The binder covers a stretch of β-strands and adjoining loops on its target, a DUF1579 domain-containing protein from Bacteroidota. This surface mixes small and aromatic side chains with amides and charged groups.

Target sequence: MKKITLLSCLFLISTFSWAQKPCDTDPVYRQFDFWIGEWDAFAANGKLAGHSKISKILDNCCVLEEWTSAGAQQGLVFSGKSFNTYNSATGQWQQNWVDNTGGSTEYLTGHFENDAMHFVSRPFKNQNGITCIRKLTFFKLKEGKVRQFGEISNDDGKTWTAEYDLEYRPKKN

Starting 80-residue minibinder: MKITFSNAVGSSIVAESDGDRWRVTLSEDGRELHSLDFDGIPTAGDIDDVMDAPRREQPDYPFADLPLSRLLARALEALR

All structures and binding effects described here are computed, not measured. Each design makes replacements in the binder and is compared with the parent sequence, the best one so far.

With Val14→Thr + Asp49→Ser + Leu68→Ser, the modelled interface deteriorates severely, and the binder can no longer be placed reliably. In the parent, Asp49 hydrogen-bonds to target Asn128, Leu68 grazes target Gln73, and Val14 has no lasting contact. Making the hydrophobic positions polar may disturb the binder's own fold, although no replacement is isolated here.

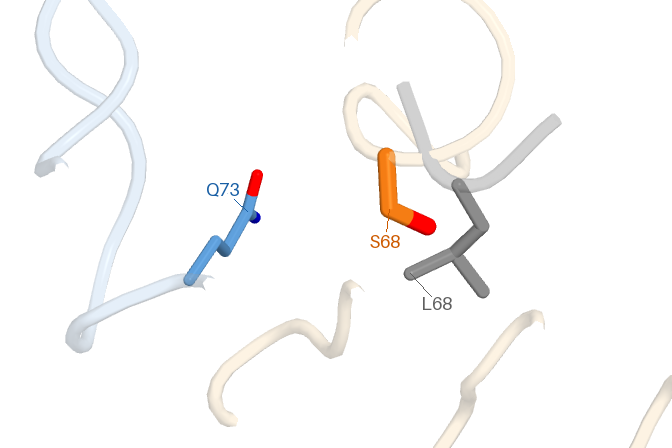
Leu68→Ser near target Gln73, with the old side chain in gray, the new one in orange and target residues in blue. In every panel, a dashed line is a polar contact in that particular model; the text counts only contacts that most of the models share.

Gly45→Gln + Pro67→Arg + Arg70→Leu lowers predicted affinity sharply, leaving no dependable binding geometry. All three sites touch the target in the parent: the Gly45 backbone bonds to Asn128, Pro67 rests against Phe78, and Arg70 hydrogen-bonds to Thr101. Any of these disruptions could be responsible.

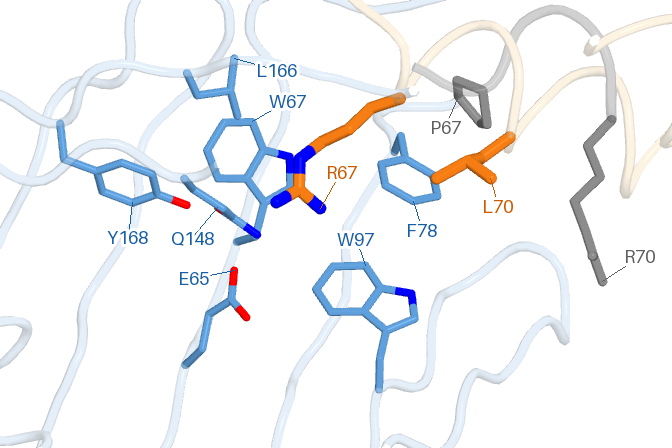
Pro67→Arg + Arg70→Leu, with target residues including Trp67, Phe78 and Trp97.

The modelled interaction gets stronger with Thr4→Glu + Leu66→Met + Ala78→Arg, which becomes the parent sequence. Positions 4 and 66 keep their backbone hydrogen bonds to target Gln74 and Gln73, respectively, although binder Ser6 loses its bond to Gln73. The flexible methionine also reaches target Ala49, a plausible but unisolated contribution. Position 78 has no stable contact before or after.

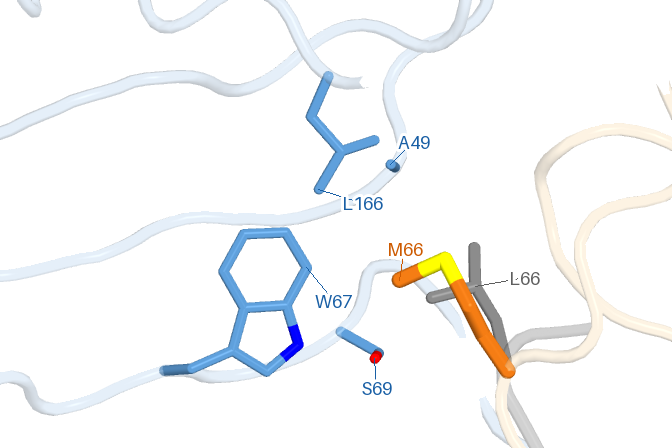
Leu66→Met with target Ala49, Trp67, Ser69 and Leu166.

Ala8→Pro raises predicted affinity and is carried forward. Like alanine, proline lies against target Ala70. Binder Ser6 regains its backbone bond to Gln73, while a few contacts elsewhere lapse. The ring may steady the loop that follows the binder's first strand.

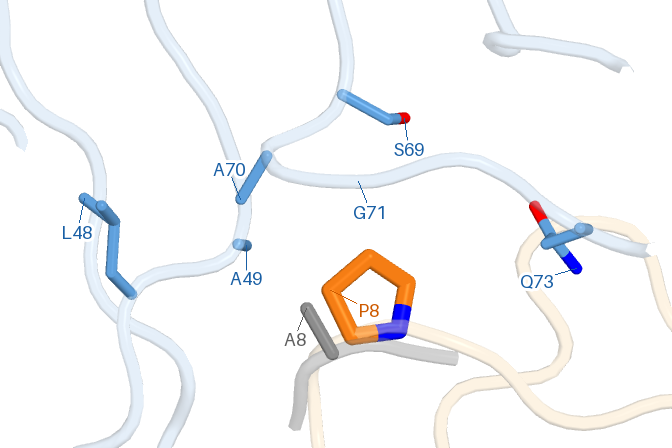
Ala8→Pro among target residues including Ala70, Gly71 and Gln73.

After Arg55→Asp, the modelled interaction is much weaker. The arginine, in the first helix, lies against target Glu163, whereas aspartate makes no lasting contact. The binder shifts, and its Pro59 loses both packing against target Thr161 and a backbone bond to Ala162. A short, negative side chain probably suits this acidic neighbor poorly.

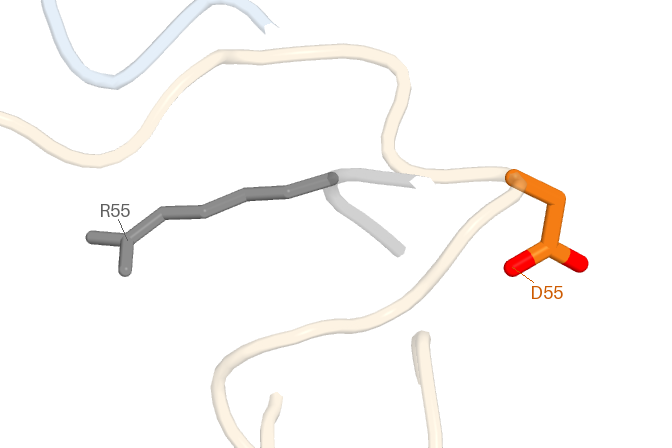
Arg55→Asp, with the old binder laid onto the new pose and no target residue close enough to be drawn.

Asp49→Ser leaves predicted affinity essentially unchanged, and the parent stands. Serine hydrogen-bonds to target Asn128 as aspartate does, so the charge appears dispensable. The first design's collapse therefore probably involves its other replacements.

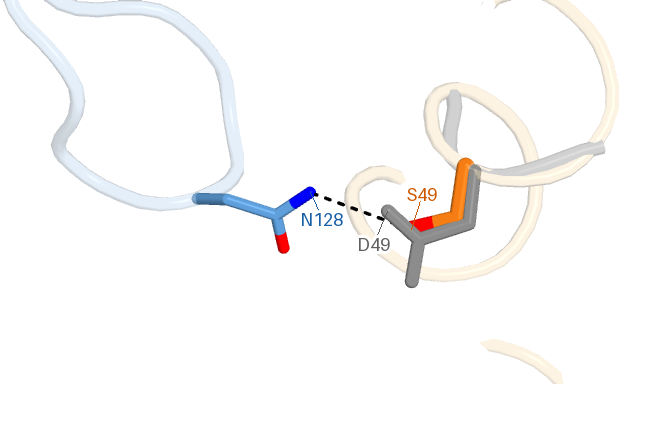
Asp49→Ser beside target Asn128.

Predicted affinity falls with Tyr61→Phe. Tyrosine only brushes target Asn45 and Ala162, and phenylalanine makes no persistent contact. Despite gains along the first helix, binder Pro59 loses its packing against target Thr161, and Pro62 against Tyr164 and Asp165. The hydroxyl may help position this loop.

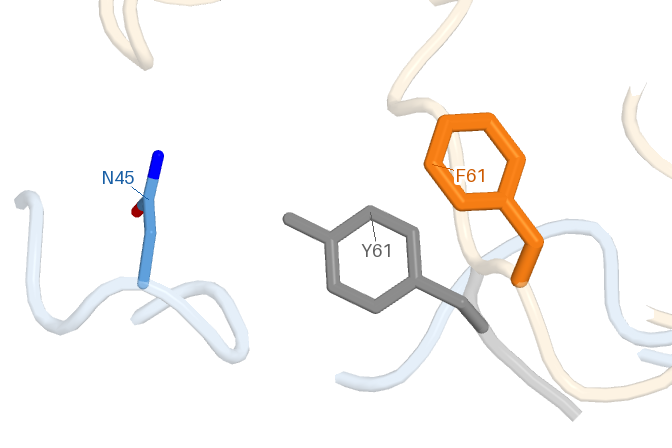
Tyr61→Phe near target Asn45.

Asp60→Asn + Met66→Gln + Arg70→Lys makes the modelled interaction far weaker. Position 60 remains peripheral, while glutamine gives up methionine's contacts with target Ala49 and Gln73. Lysine preserves the salt bridge that Arg70 makes with target Asp99, but loses the hydrogen bond and packing at Thr101. Charge alone may be insufficient there, though the effects cannot be separated.

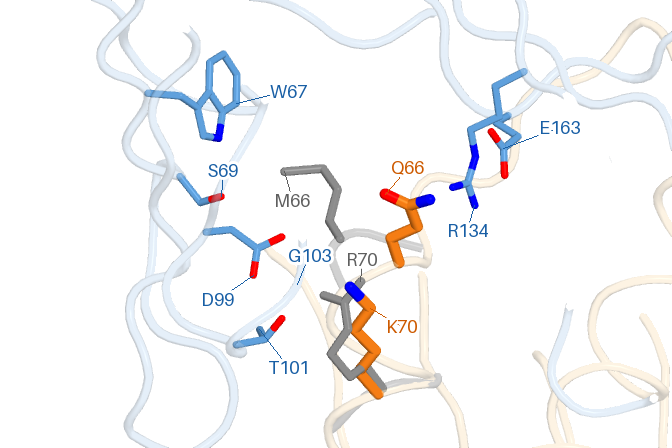
Arg70→Lys + Met66→Gln, with target residues including Asp99, Thr101, Arg134 and Glu163.

The modelled interface deteriorates with Pro8→Val. Valine extends proline's contact with target Ala70 to Ala49 and Gly71, while binder Leu71 leaves target Gln73. Broader contact brings no benefit here, perhaps because a β-branched residue fits the loop's conformation less well.

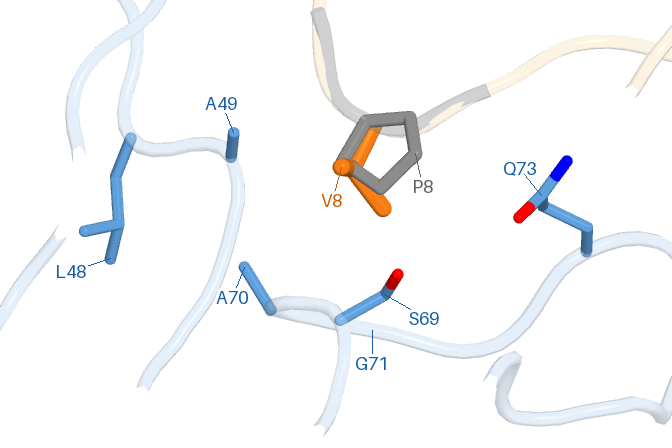
Pro8→Val with target residues including Ala49, Ala70 and Gly71.

For Glu32→Val + Asp49→Ser + Pro54→Phe, predicted affinity rises, giving a new parent sequence. Ser49 keeps the bond to target Asn128, and positions 32 and 54 have no stable target contact before or after. Elsewhere, binder Glu28 and Asp48 bond to target Asn45 and Gln127, respectively, and Arg55 reaches Ile152, although Met66 leaves Ala49. Since Ser49 alone is neutral, the gain may be indirect: valine favors strands, and removing proline could regularize the helix.

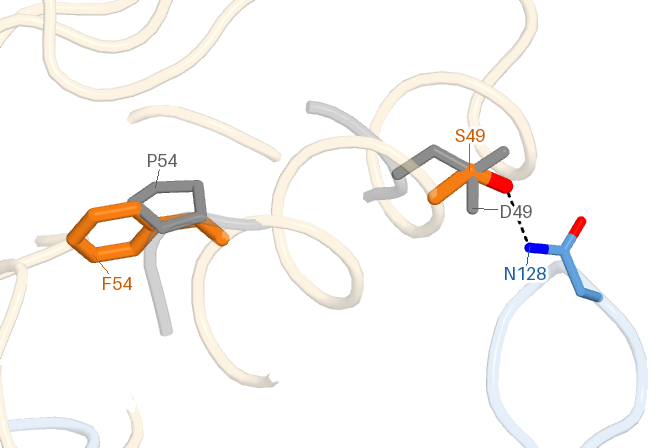
Asp49→Ser + Pro54→Phe, with target Asn128.

Ala44→Arg weakens the modelled interaction. Both side chains lie against target Gln127, so the contacts do not explain the decline. The added bulk or charge may be unwelcome at this part of the first helix.

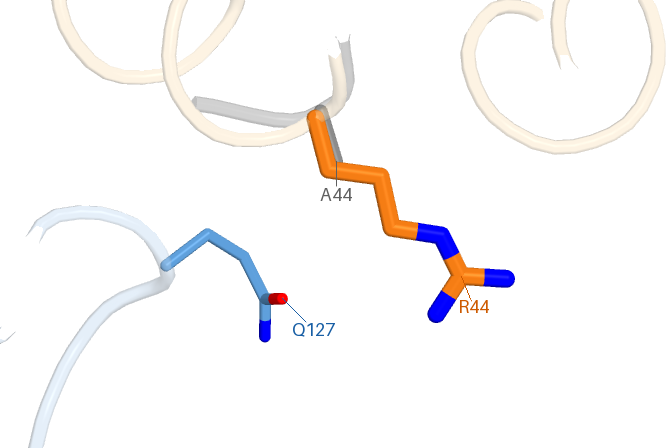
Ala44→Arg against target Gln127.

A steep fall in predicted affinity follows Glu28→Asp + Asp46→Glu + Arg74→Leu. The shorter Asp28 no longer reaches target Asn45, and position 46 stays marginal. Leucine cannot reproduce the hydrogen bond from Arg74 to the backbone of target Thr101, and binder Arg70 loses its salt bridge to Asp99. Disruption of this polar cluster is a plausible cause.

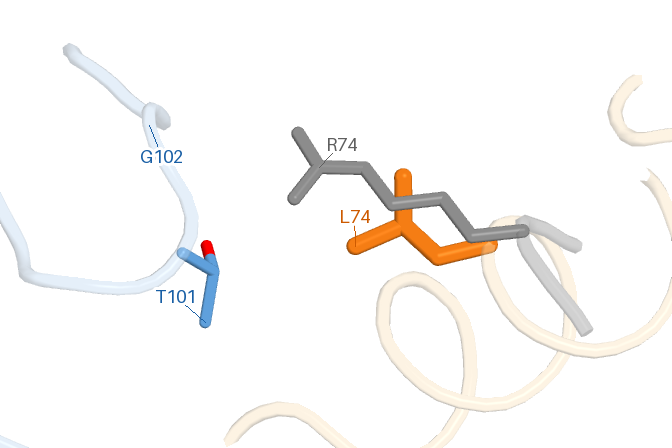
Arg74→Leu beside target Thr101 and Gly102.

With Gly45→Asn + Met66→Trp + Arg74→Ser, the modelled interface deteriorates greatly. Tryptophan replaces methionine's glancing contacts with packing against target Phe78, Tyr164 and Leu166, and forms a backbone bond to Gln73. However, Asn45 exchanges glycine's backbone bond to target Asn128 for contacts with Gln127, and Ser74 loses the bond to Thr101. These losses may mask any benefit from tryptophan.

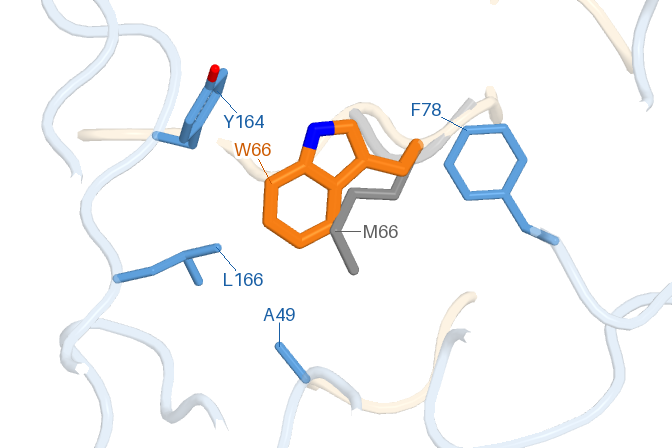
Met66→Trp with target Ala49, Phe78, Tyr164 and Leu166.

Glu4→Ser + Asp52→Val + Phe63→Arg has little effect on the modelled interaction and is not retained. Position 4 loses its backbone bond to target Gln74, and position 52 remains peripheral. Arg63 gains a backbone bond to target Glu163, while binder Arg55 loses its salt bridge to that residue. The changes may offset one another.

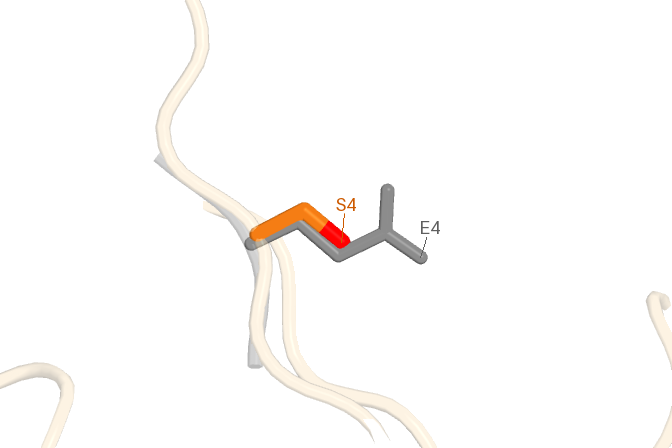
Glu4→Ser, with no target residue close enough to be drawn.

Predicted affinity holds level with Glu4→Asp + Glu28→Asp + Pro62→Ala, so the parent is kept. Asp4 preserves the backbone bond to target Gln74, and Ala62 keeps proline's contact with Tyr164 but not Asp165. Asp28 again loses target Asn45, which suggests that this bond is dispensable and that the earlier decline with Glu28→Asp owes more to the accompanying replacements.

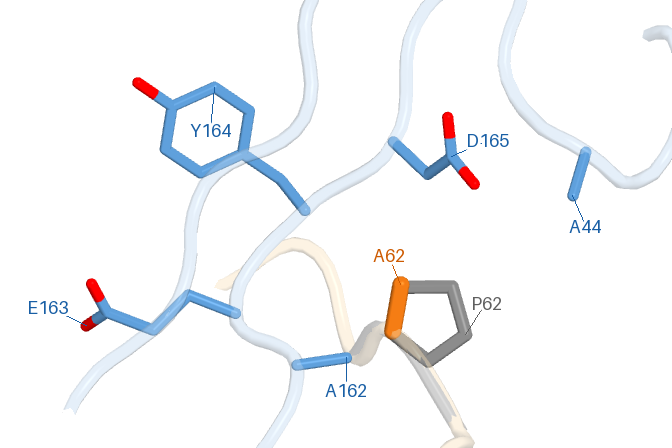
Pro62→Ala with target residues including Glu163, Tyr164 and Asp165.

Under Pro8→Ala, the modelled interaction stays about as strong, and proline remains. Alanine keeps the contact with target Ala70 but not Gly71, while binder Leu71 regains target Gln73. Proline's earlier advantage thus seems to depend on the surrounding sequence.

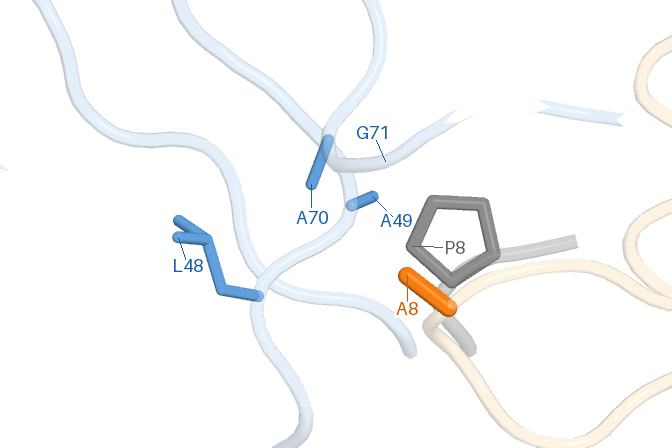
Pro8→Ala with target Leu48, Ala49, Ala70 and Gly71.

Gly45→Asn alone causes a large drop in predicted affinity. Asparagine again packs against target Gln127 and bonds to its backbone, at the expense of glycine's bond to Asn128. This replacement is enough to account for the decline in the tryptophan design. Together with the result for the design carrying glutamine here, it suggests that a side chain obstructs the helix's close approach.

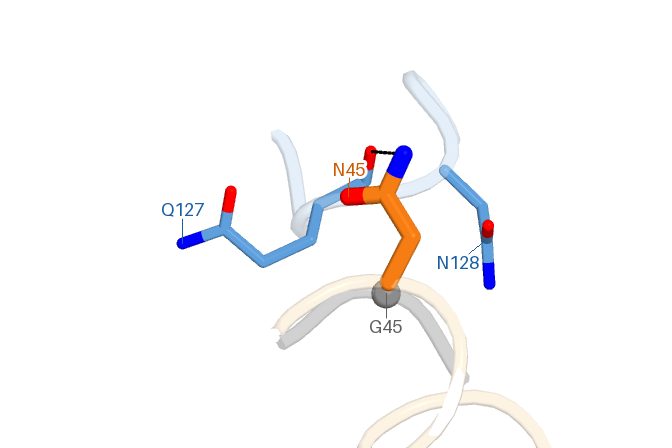
Gly45→Asn beside target Gln127 and Asn128.

The best design overall carries Thr4→Glu + Ala8→Pro + Glu32→Val + Asp49→Ser + Pro54→Phe + Leu66→Met + Ala78→Arg. Its interface is modelled with confidence, and its predicted affinity is far above that of the starting binder.

Final sequence: MKIEFSNPVGSSIVAESDGDRWRVTLSEDGRVLHSLDFDGIPTAGDIDSVMDAFRREQPDYPFADMPLSRLLARALERLR

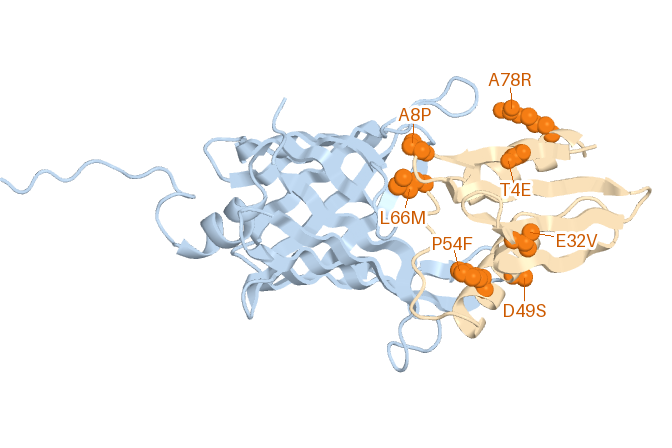
The final complex, with the target in pale blue, the binder in pale orange and side chains that differ from the start as orange spheres.

Against this target, the predictions most clearly favor glycine at binder position 45, bonding through its backbone to target Asn128, and a long, positive arginine at 55, near target Glu163. They prefer alanine to arginine at 44, tyrosine to phenylalanine at 61, and proline or alanine at 8, while either serine or aspartate serves at 49. Designs that keep binder Arg70 and Arg74 facing target Asp99 and Thr101 fare better, although that evidence comes only from combined replacements.

The rest of the modelled interface rests on backbone bonds from the binder's first strand to target Gln73 and Gln74, nonpolar packing by binder Val9, Pro59, Pro62 and Pro67, and a salt bridge from binder Asp29 to target Lys47. Positions 4, 28 and 62 appear to tolerate some shortening. The predictions argue against amide side chains at 45, an acid at 55 and valine at 8, and they caution against adding contacts at the expense of the close fit already in place.